Interviewer: The target is a DUF6841 domain-containing protein from Roseobacteraceae.

Target sequence: MIQIFGIREVAMAKEEIADLIETYLLAWNARDFEKMASLFSEPATYIVPSGNLHIPDKDALVSKLRQQFFALEAEGFDHTEIEEVVVTMCNDYAALAELRNLRRLKSDGSEIAAIDALYICVLEEGRWRLSVAMAGDCGWNRDIEQSQIAEIAREF

Starting nanobody, numbered sequentially: EVQLQASGGGLVQAGGSLRLSCAASGSNFYIDSTAWYRQSPGKERELVAKSNAVGTKYADSVKGRFTISNDAAKNTVDLQMNSLKPEDTAVYYCNARVWVDLDDPFDIRDVWGQGTQVTVSS

The two are predicted to dock like this:
């Protein structure tokens, strides 16, 4: 008999992953790069235009996060806000976390940039961790799909 | 430093055509998406068309008349405007969303070109 997560276990896992993302955002906004790096698997992966960027350990990731912050600081970066976090369980050891409308803001409230982010989360030794990070316009077709679903439902 | 240069505007009779072009220049960038916006006097800037690797989207007012396309060889994004109407008179702006650090998946920026005037006479 194959045992898959029950409804309660799925809900608990989703909440744990949502808490993981919140911890990550709070750490970023506090410039706590050591804390941020502790939330990732070793190794971790960034999906970037140049291909897959392999980040072998925590020290390498801390260095990378400092570089990312330094680039934003030069633009007047104050903090990041996220409109919505959507967690999708793929199975009992892997999930997708979509961070919708991740906005990088200056202290006067003006926006430097907005993007969607996607993380692959994995269960390792009883803890959920971030394994793969990427960003882009992940919701490009969302409005089209909703419209098509509504039309189909109306016809039935 | 990524810069966008828009060109191709001008005066045209109603029913005519124009082709706008937006050239991207600079180094160490990757274009995520491109767009054309327009602004008429006294009105807010509005999206006309946008494109990325997945597809294209158009404002309802231009569907079937305008076509956005990319030319990878010239590093440009073009807007072919057919069946022009006086209501299409506006300053047209190109926009690109670009990664400016190819090793940081989150360092994406909006870049804007200067406006190019399109005037459609009746």
């Amino acid at each position: 008999m194959i045992q898959i997560f029950g409804i309660r276990e799925v809900a608990m896992a989703k909440e744990e992953i949502a808490d993981l993302i919140e911890t990550y955002l709070l750490a970023w906004n506090a410039r706590d790069f050591e804390k941020m790096a502790s939330l990732f698997s070793e190794p971790a992966t960034y999906i970037v235009p140049s291909g897959n960027l392999h980040i072998p350990d925590k020290d390498a990731l801390v260095s990378k996060l400092r570089q990312q912050f330094f680039a934003l600081e030069a633009e007047g970066f104050d903090h990041t806000e996220i409109e919505e976090v959507v967690v999708t369980m793929c199975n009992d050891y892997a999930a997708l976390a979509e961070l919708r409308n991740l906005r990088r803001l200056k202290s006067d409230g003006s926006e430097i940039a907005a993007i969607d982010a996607l993380y692959i989360c994995v269960l390792e030794e009883g803890r959920w961790r971030l394994s793969v990070a990427m960003a882009g316009d992940c919701g490009w077709n969302r409005d089209i799909e909703q419209s098509q679903i509504a039309e189909i439902a109306r016809e039935f | 430093e990524v810069q966008l240069q828009a060109s191709g505007g001008g005066l045209v009779q109603a029913g005519g055509s124009l082709r706008l072009s937006c050239a991207a220049s600079g180094s160490n960038f990757y274009i995520d998406s491109t767009a054309w916006y327009r602004q008429s006097p006294g009105k807010e800037r509005e999206l006309v068309a946008k494109s990325n690797a997945v597809g294209t989207k158009y404002a309802d007012s231009v569907k079937g008349r305008f076509t956005i396309s990319n030319d990878a060889a010239k590093n440009t994004v073009d807007l072919q405007m057919n069946s022009l109407k006086p209501e299409d008179t506006a300053v047209y702006y190109c926009n690109a969303r670009v990664w400016v650090d190819l090793d940081d998946p989150f360092d994406i920026r909006d870049v804007w070109g200067q406006g190019t005037q399109v005037t459609v006479s009746s």

Designer: All structures and binding effects here are computed predictions, not measurements.

Interviewer: True or false: compared with the starting nanobody, K50R and N52W in CDR2 change predicted binding very little.

Designer: False; it deteriorates sharply. The binder's Lys50 and Asn52 both lie against the target's Trp140, and the mutant has no reliable pose. Larger side chains may crowd this spot, though neither substitution can be blamed individually.

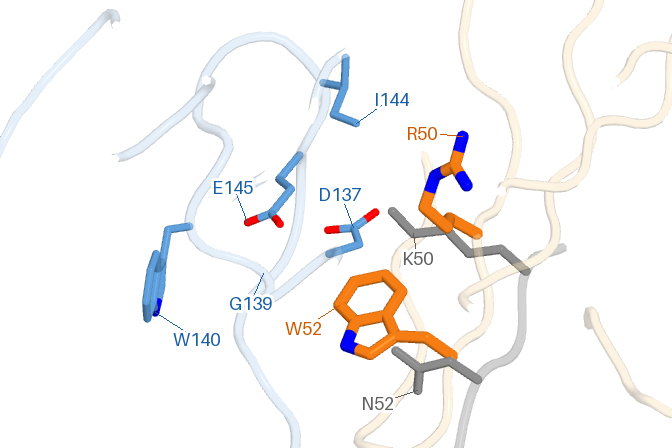
N52W and K50R near the target's Trp140 and Ile144, with old side chains gray, new ones orange and target residues blue. Only one of the repeated predictions is pictured each time, with dashes for its possible hydrogen bonds; the discussion ignores those that don't recur across predictions.

Interviewer: True or false: G55S in CDR2 with L102M in CDR3 weakens predicted binding.

Designer: True, it becomes weaker. Ser55 adds a hydrogen bond to the target's Asn141, and Met102 touches its Pro49. But Leu102's backbone hydrogen bond to the target's Ser50 disappears, and the binder's Val54 and Lys57 leave Trp140, which may outweigh the gains.

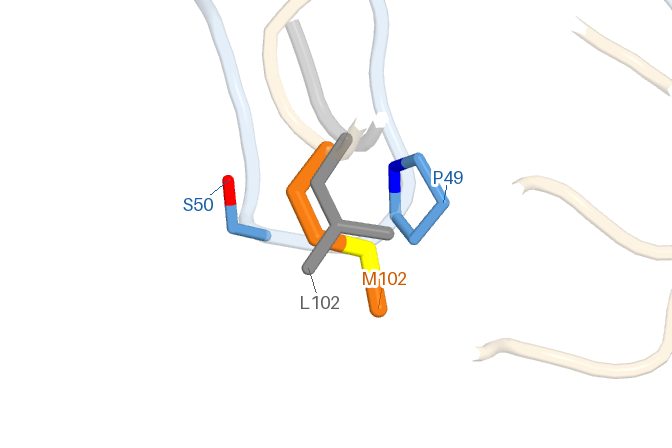
L102M beside the target's Pro49 and Ser50.

Interviewer: Do Y30H in CDR1 and K57I in CDR2 raise, lower or preserve predicted binding?

Designer: They raise it, making this mutant the running best. His30 keeps Tyr30's contact with the target's Pro49. Ile57 gives up lysine's backbone bond to the target's Trp140 and its contact with Ile144, but still meets Trp140, plausibly a good partner for a hydrophobic side chain. The binder's Asn52 and Val54 move from Trp140 to Asn141 and Ile144 respectively. That rearrangement may help, although its Asp32 now sits near the target's like-charged Asp137.

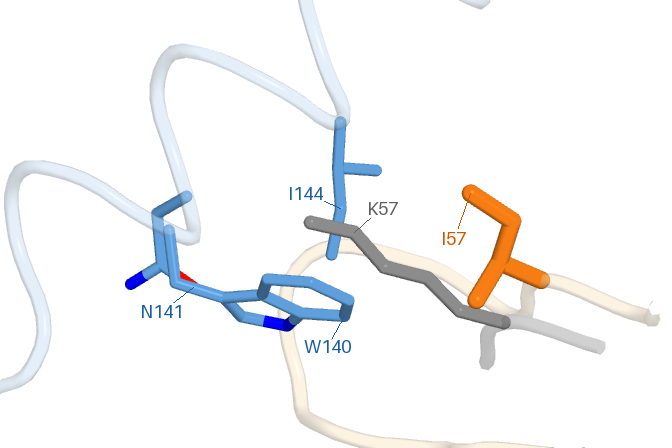
K57I with the target's Trp140, Asn141 and Ile144.

Interviewer: Are W99Y and I108L, both in CDR3, neutral for predicted binding?

Designer: No, they're beneficial, and join Y30H and K57I in the running best. Trp99 lay across the target's Pro49, Ile115, Ala135 and Gly136, whereas Tyr99 hydrogen-bonds to the backbone of Ala135. Leu108 keeps the contact with Ile115 and also reaches Gly136, so the pair may share this strand surface better. Elsewhere, the binder's Phe106 gains the target's Tyr46, and Ile57 moves from Trp140 to Ile144.

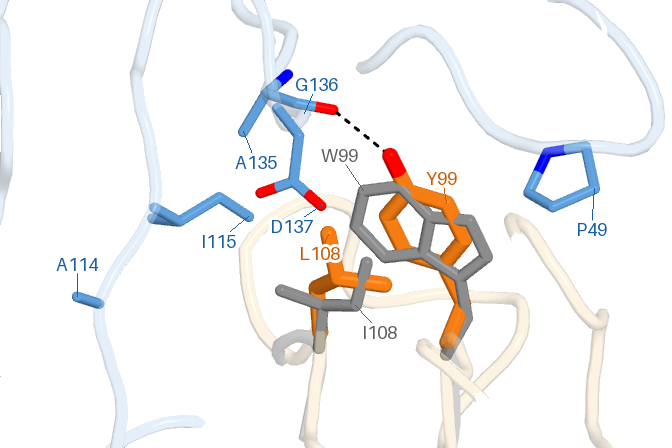
I108L and W99Y around the target's Ile115, Ala135 and Gly136.

Interviewer: True or false: against the running best, I57L and Y99I barely change predicted binding.

Designer: False; it falls steeply. Leu57 sits against the target's Trp140 instead of Ile144. Ile99 touches Pro49 but has no hydroxyl, and the bond to Ala135 is gone. That loss is a plausible cause, though position 57 may contribute.

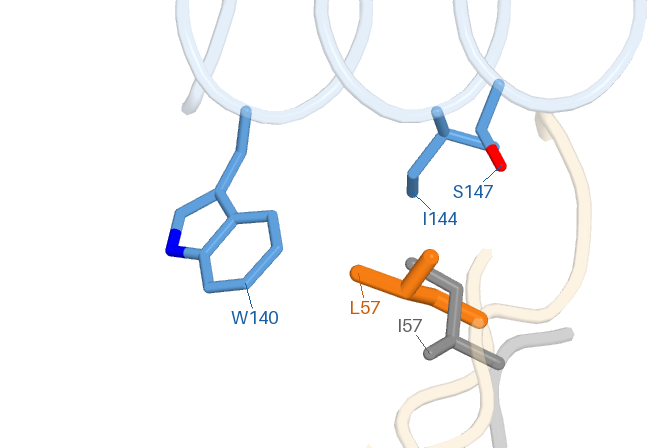
I57L near the target's Trp140 and Ile144.

Interviewer: True or false: F106M and R109S in CDR3 make a weaker binder in the predictions.

Designer: True, much weaker, with no dependable pose. The binder's Phe106 nestles among the target's Tyr46, Ala117, Tyr119, Ala133 and Ala135, while its backbone bonds to Arg104. Arg109 forms a salt bridge with the target's Glu75. Removing both the ring and the charge probably takes away two anchors.

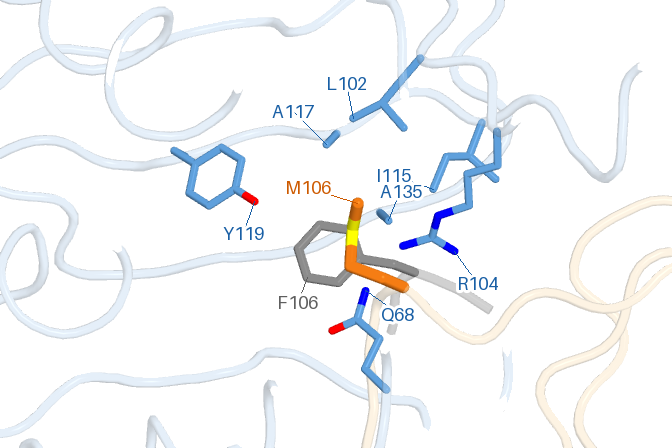
F106M among the target's Arg104, Ala117, Tyr119 and Ala135.

Interviewer: Do H30N in CDR1 and T56N in CDR2 raise, lower or preserve expected binding?

Designer: They lower it greatly. Locally little changes: Asn30 still meets the target's Pro49, and position 56 still only grazes Gln148. However, the binder's Lys50 loses Trp140, and Asn52 and Val54 lose Asn141. New hydrogen bonds from its Asp32 and Ser33 to the target's Asp137 apparently fail to compensate.

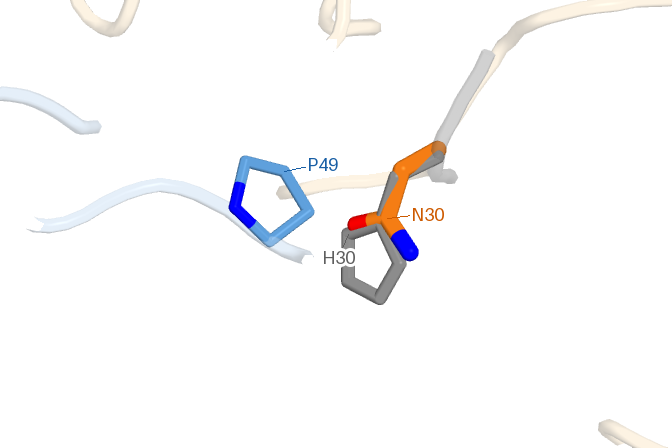
H30N beside the target's Pro49.

Interviewer: Is H30I with V54Y a neutral change for modelled binding?

Designer: No, it's strongly detrimental, and no credible pose emerges. The binder's Val54 fits against Asn141, Ile144 and Glu145 on a target helix, where tyrosine may be too large. Replacing the His30 ring beside the target's Pro49 could also matter.

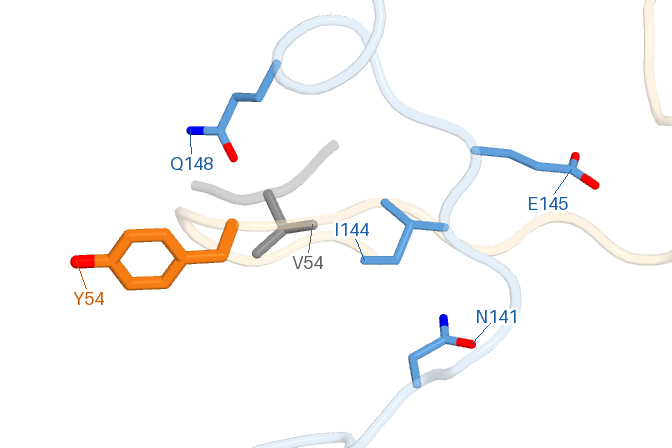
V54Y by the target's Asn141, Ile144, Glu145 and Gln148.

Interviewer: True or false: G55Y in CDR2 and D103L in CDR3 leave predicted binding about the same.

Designer: False; it deteriorates. Gly55 only brushed the target's Gln148, while Tyr55 bonds to Asp137 and touches Gly139 and Glu145. Leu103 keeps the contact with Leu53 and adds a backbone bond to Lys64. Yet the binder's Lys50 and Asn52 turn toward Asp137, abandoning Trp140 and Asn141, and Val54 also loses Asn141. The original CDR2 arrangement seems worth more than these additions.

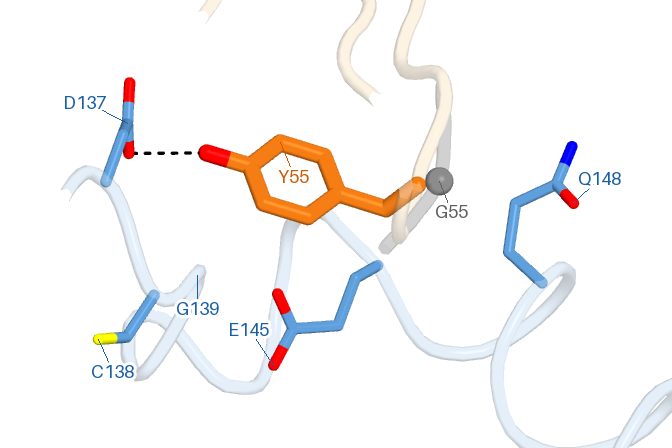
G55Y near the target's Asp137, Gly139 and Glu145, with the old binder laid onto the new pose.

Interviewer: True or false: L102S and R109W in CDR3 weaken expected binding.

Designer: True, by a wide margin. Ser102 scarcely reaches the target's Pro49, which leucine covered. Trp109 spreads over Ala71, Leu72, Glu75 and Ile112 but cannot form the salt bridge. The pose shifts, and CDR2 again loses contacts with Trp140 and Asn141. The larger hydrophobic surface doesn't appear to repay those losses.

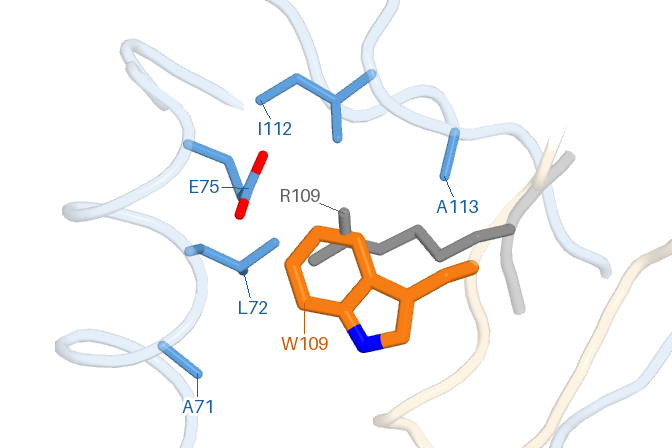
R109W against the target's Ala71, Leu72, Glu75 and Ile112.

Interviewer: Do D103E and L108V in CDR3 raise, lower or preserve predicted binding?

Designer: They lower it sharply. Glu103 stays against the target's Leu53 and gains a salt bridge with Lys64. The shorter Val108 keeps Ile115 but no longer reaches Gly136, and the binder's Val54 loses Ile144. The lost packing may cost more than the salt bridge supplies.

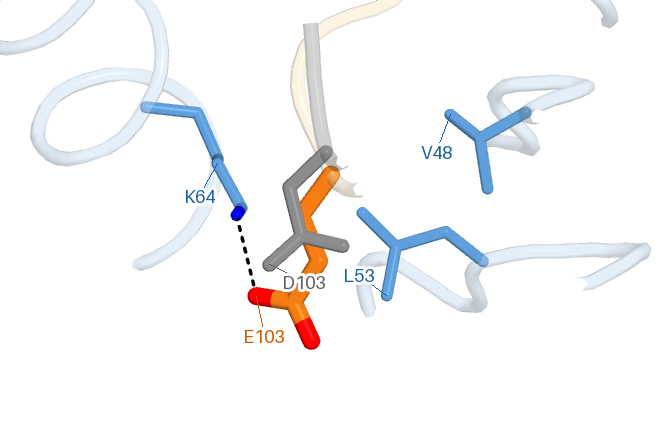
D103E near the target's Leu53 and Lys64.

Interviewer: Are D104T and F106Y in CDR3 neutral for computed binding?

Designer: No, they're very detrimental, leaving no trustworthy pose. The binder's Asp104 normally rests against the target's Gln68. Tyr106 would bring a hydroxyl into a largely nonpolar pocket that may have no room for it, but D104T could equally be responsible.

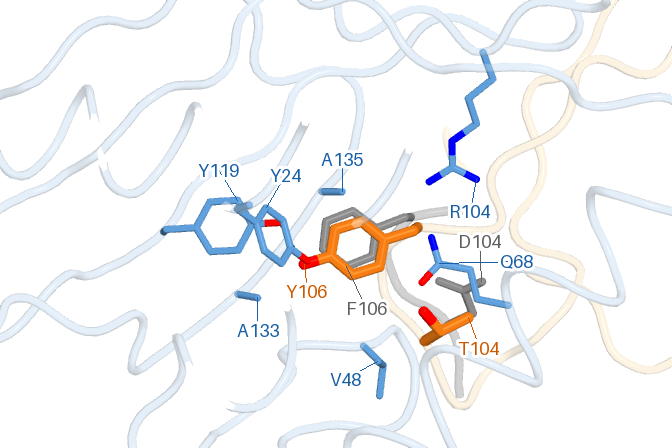
F106Y and D104T near the target's Gln68, Tyr119, Ala133 and Ala135.

Interviewer: True or false: K50L in CDR2 and L108Y in CDR3 change predicted binding very little.

Designer: False; it drops a long way. Leu50 meets the target's Arg142 instead of Trp140. Tyr108 retains Ile115 and Gly136 and bonds to the backbone of Asp137. The binder's Asp32 and Ser33 also bond to Asp137, but the pose shifts and Asn52 and Val54 lose Asn141. Once more, gains at Asp137 accompany a displaced CDR2.

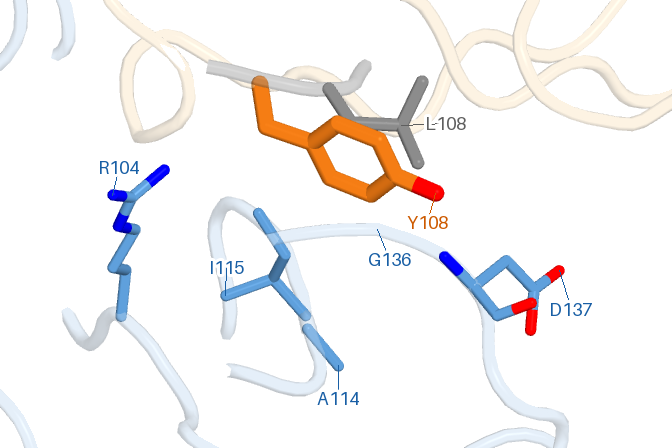
L108Y beside the target's Ile115, Gly136 and Asp137.

Interviewer: True or false: L102W with L108V weakens modelled binding.

Designer: True, severely. Trp102 extends from the target's Pro49 onto Ser50, but Val108 again misses Gly136. The binder's Val54 loses Ile144 and Glu145, and Phe106 loses Tyr46. Both mutants with Val108 fare badly, suggesting that leucine's reach matters, although each carries another substitution.

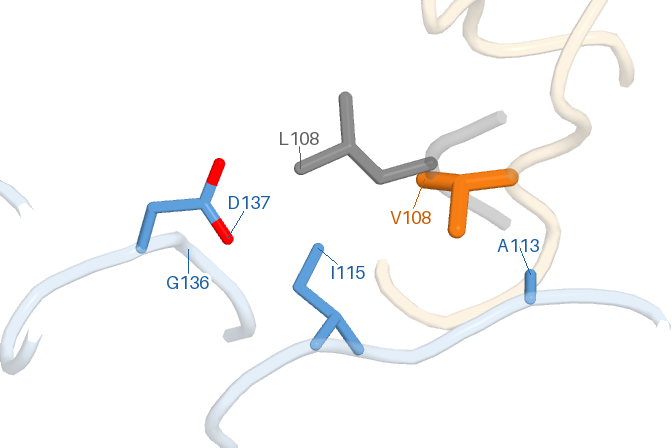
L108V near the target's Ile115 and Gly136.

Interviewer: Do G55V in CDR2 and P105V in CDR3 raise, lower or preserve predicted binding?

Designer: They lower it greatly, and the pose becomes uncertain. The binder's Pro105 sits against the target's Tyr46 and Val48 and may hold the loop in shape for Phe106. Gly55 may permit a turn that valine resists. Either substitution could disturb its loop.

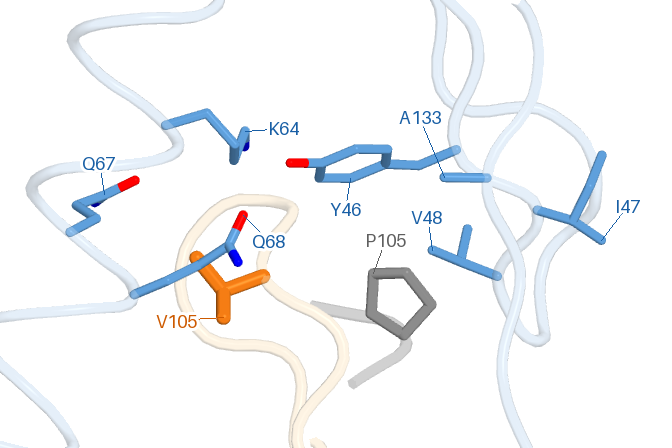
P105V near the target's Tyr46 and Val48, with the mutant laid onto the earlier design's pose.

Interviewer: Which design is best overall?

Designer: The one carrying Y30H, K57I, W99Y and I108L. Its predicted binding is far better than the start's, with moderate confidence in the interface.

Final sequence: EVQLQASGGGLVQAGGSLRLSCAASGSNFHIDSTAWYRQSPGKERELVAKSNAVGTIYADSVKGRFTISNDAAKNTVDLQMNSLKPEDTAVYYCNARVYVDLDDPFDLRDVWGQGTQVTVSS

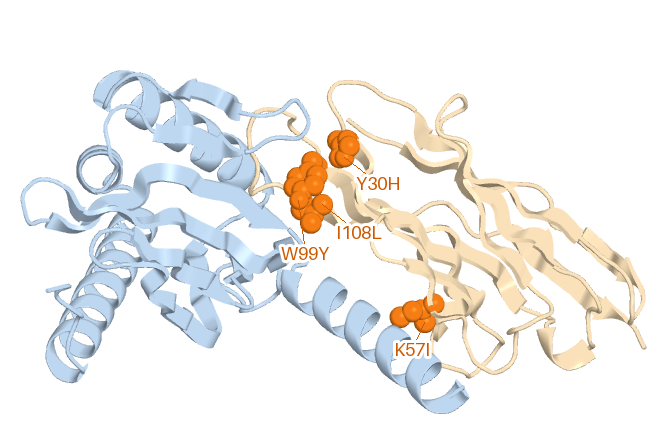
The final complex, with the target pale blue, the binder pale orange and side chains that differ from the start as orange spheres.

Interviewer: What does this target want from a binder?

Designer: Substitutions came in pairs, so individual preferences are inferences. In CDR3, the predictions favor Pro105 and Phe106 in the hydrophobic patch around the target's Tyr46 and Tyr119. They favor Tyr99 bonding to Ala135's backbone, Leu108 spanning Ile115 and Gly136, and a positive Arg109 facing Glu75. The target's Pro49 appears to suit the binder's Leu102 and His30.

In CDR2, they favor Lys50 against the target's Trp140, a small polar Asn52 bonding to Asn141, compact hydrophobic Val54 and Ile57 against Ile144, and glycine at 55. They argue against adding bulk to CDR2, shortening Leu108, replacing Phe106 or Arg109, and gaining bonds to the target's Asp137 at the expense of its Trp140 and Asn141.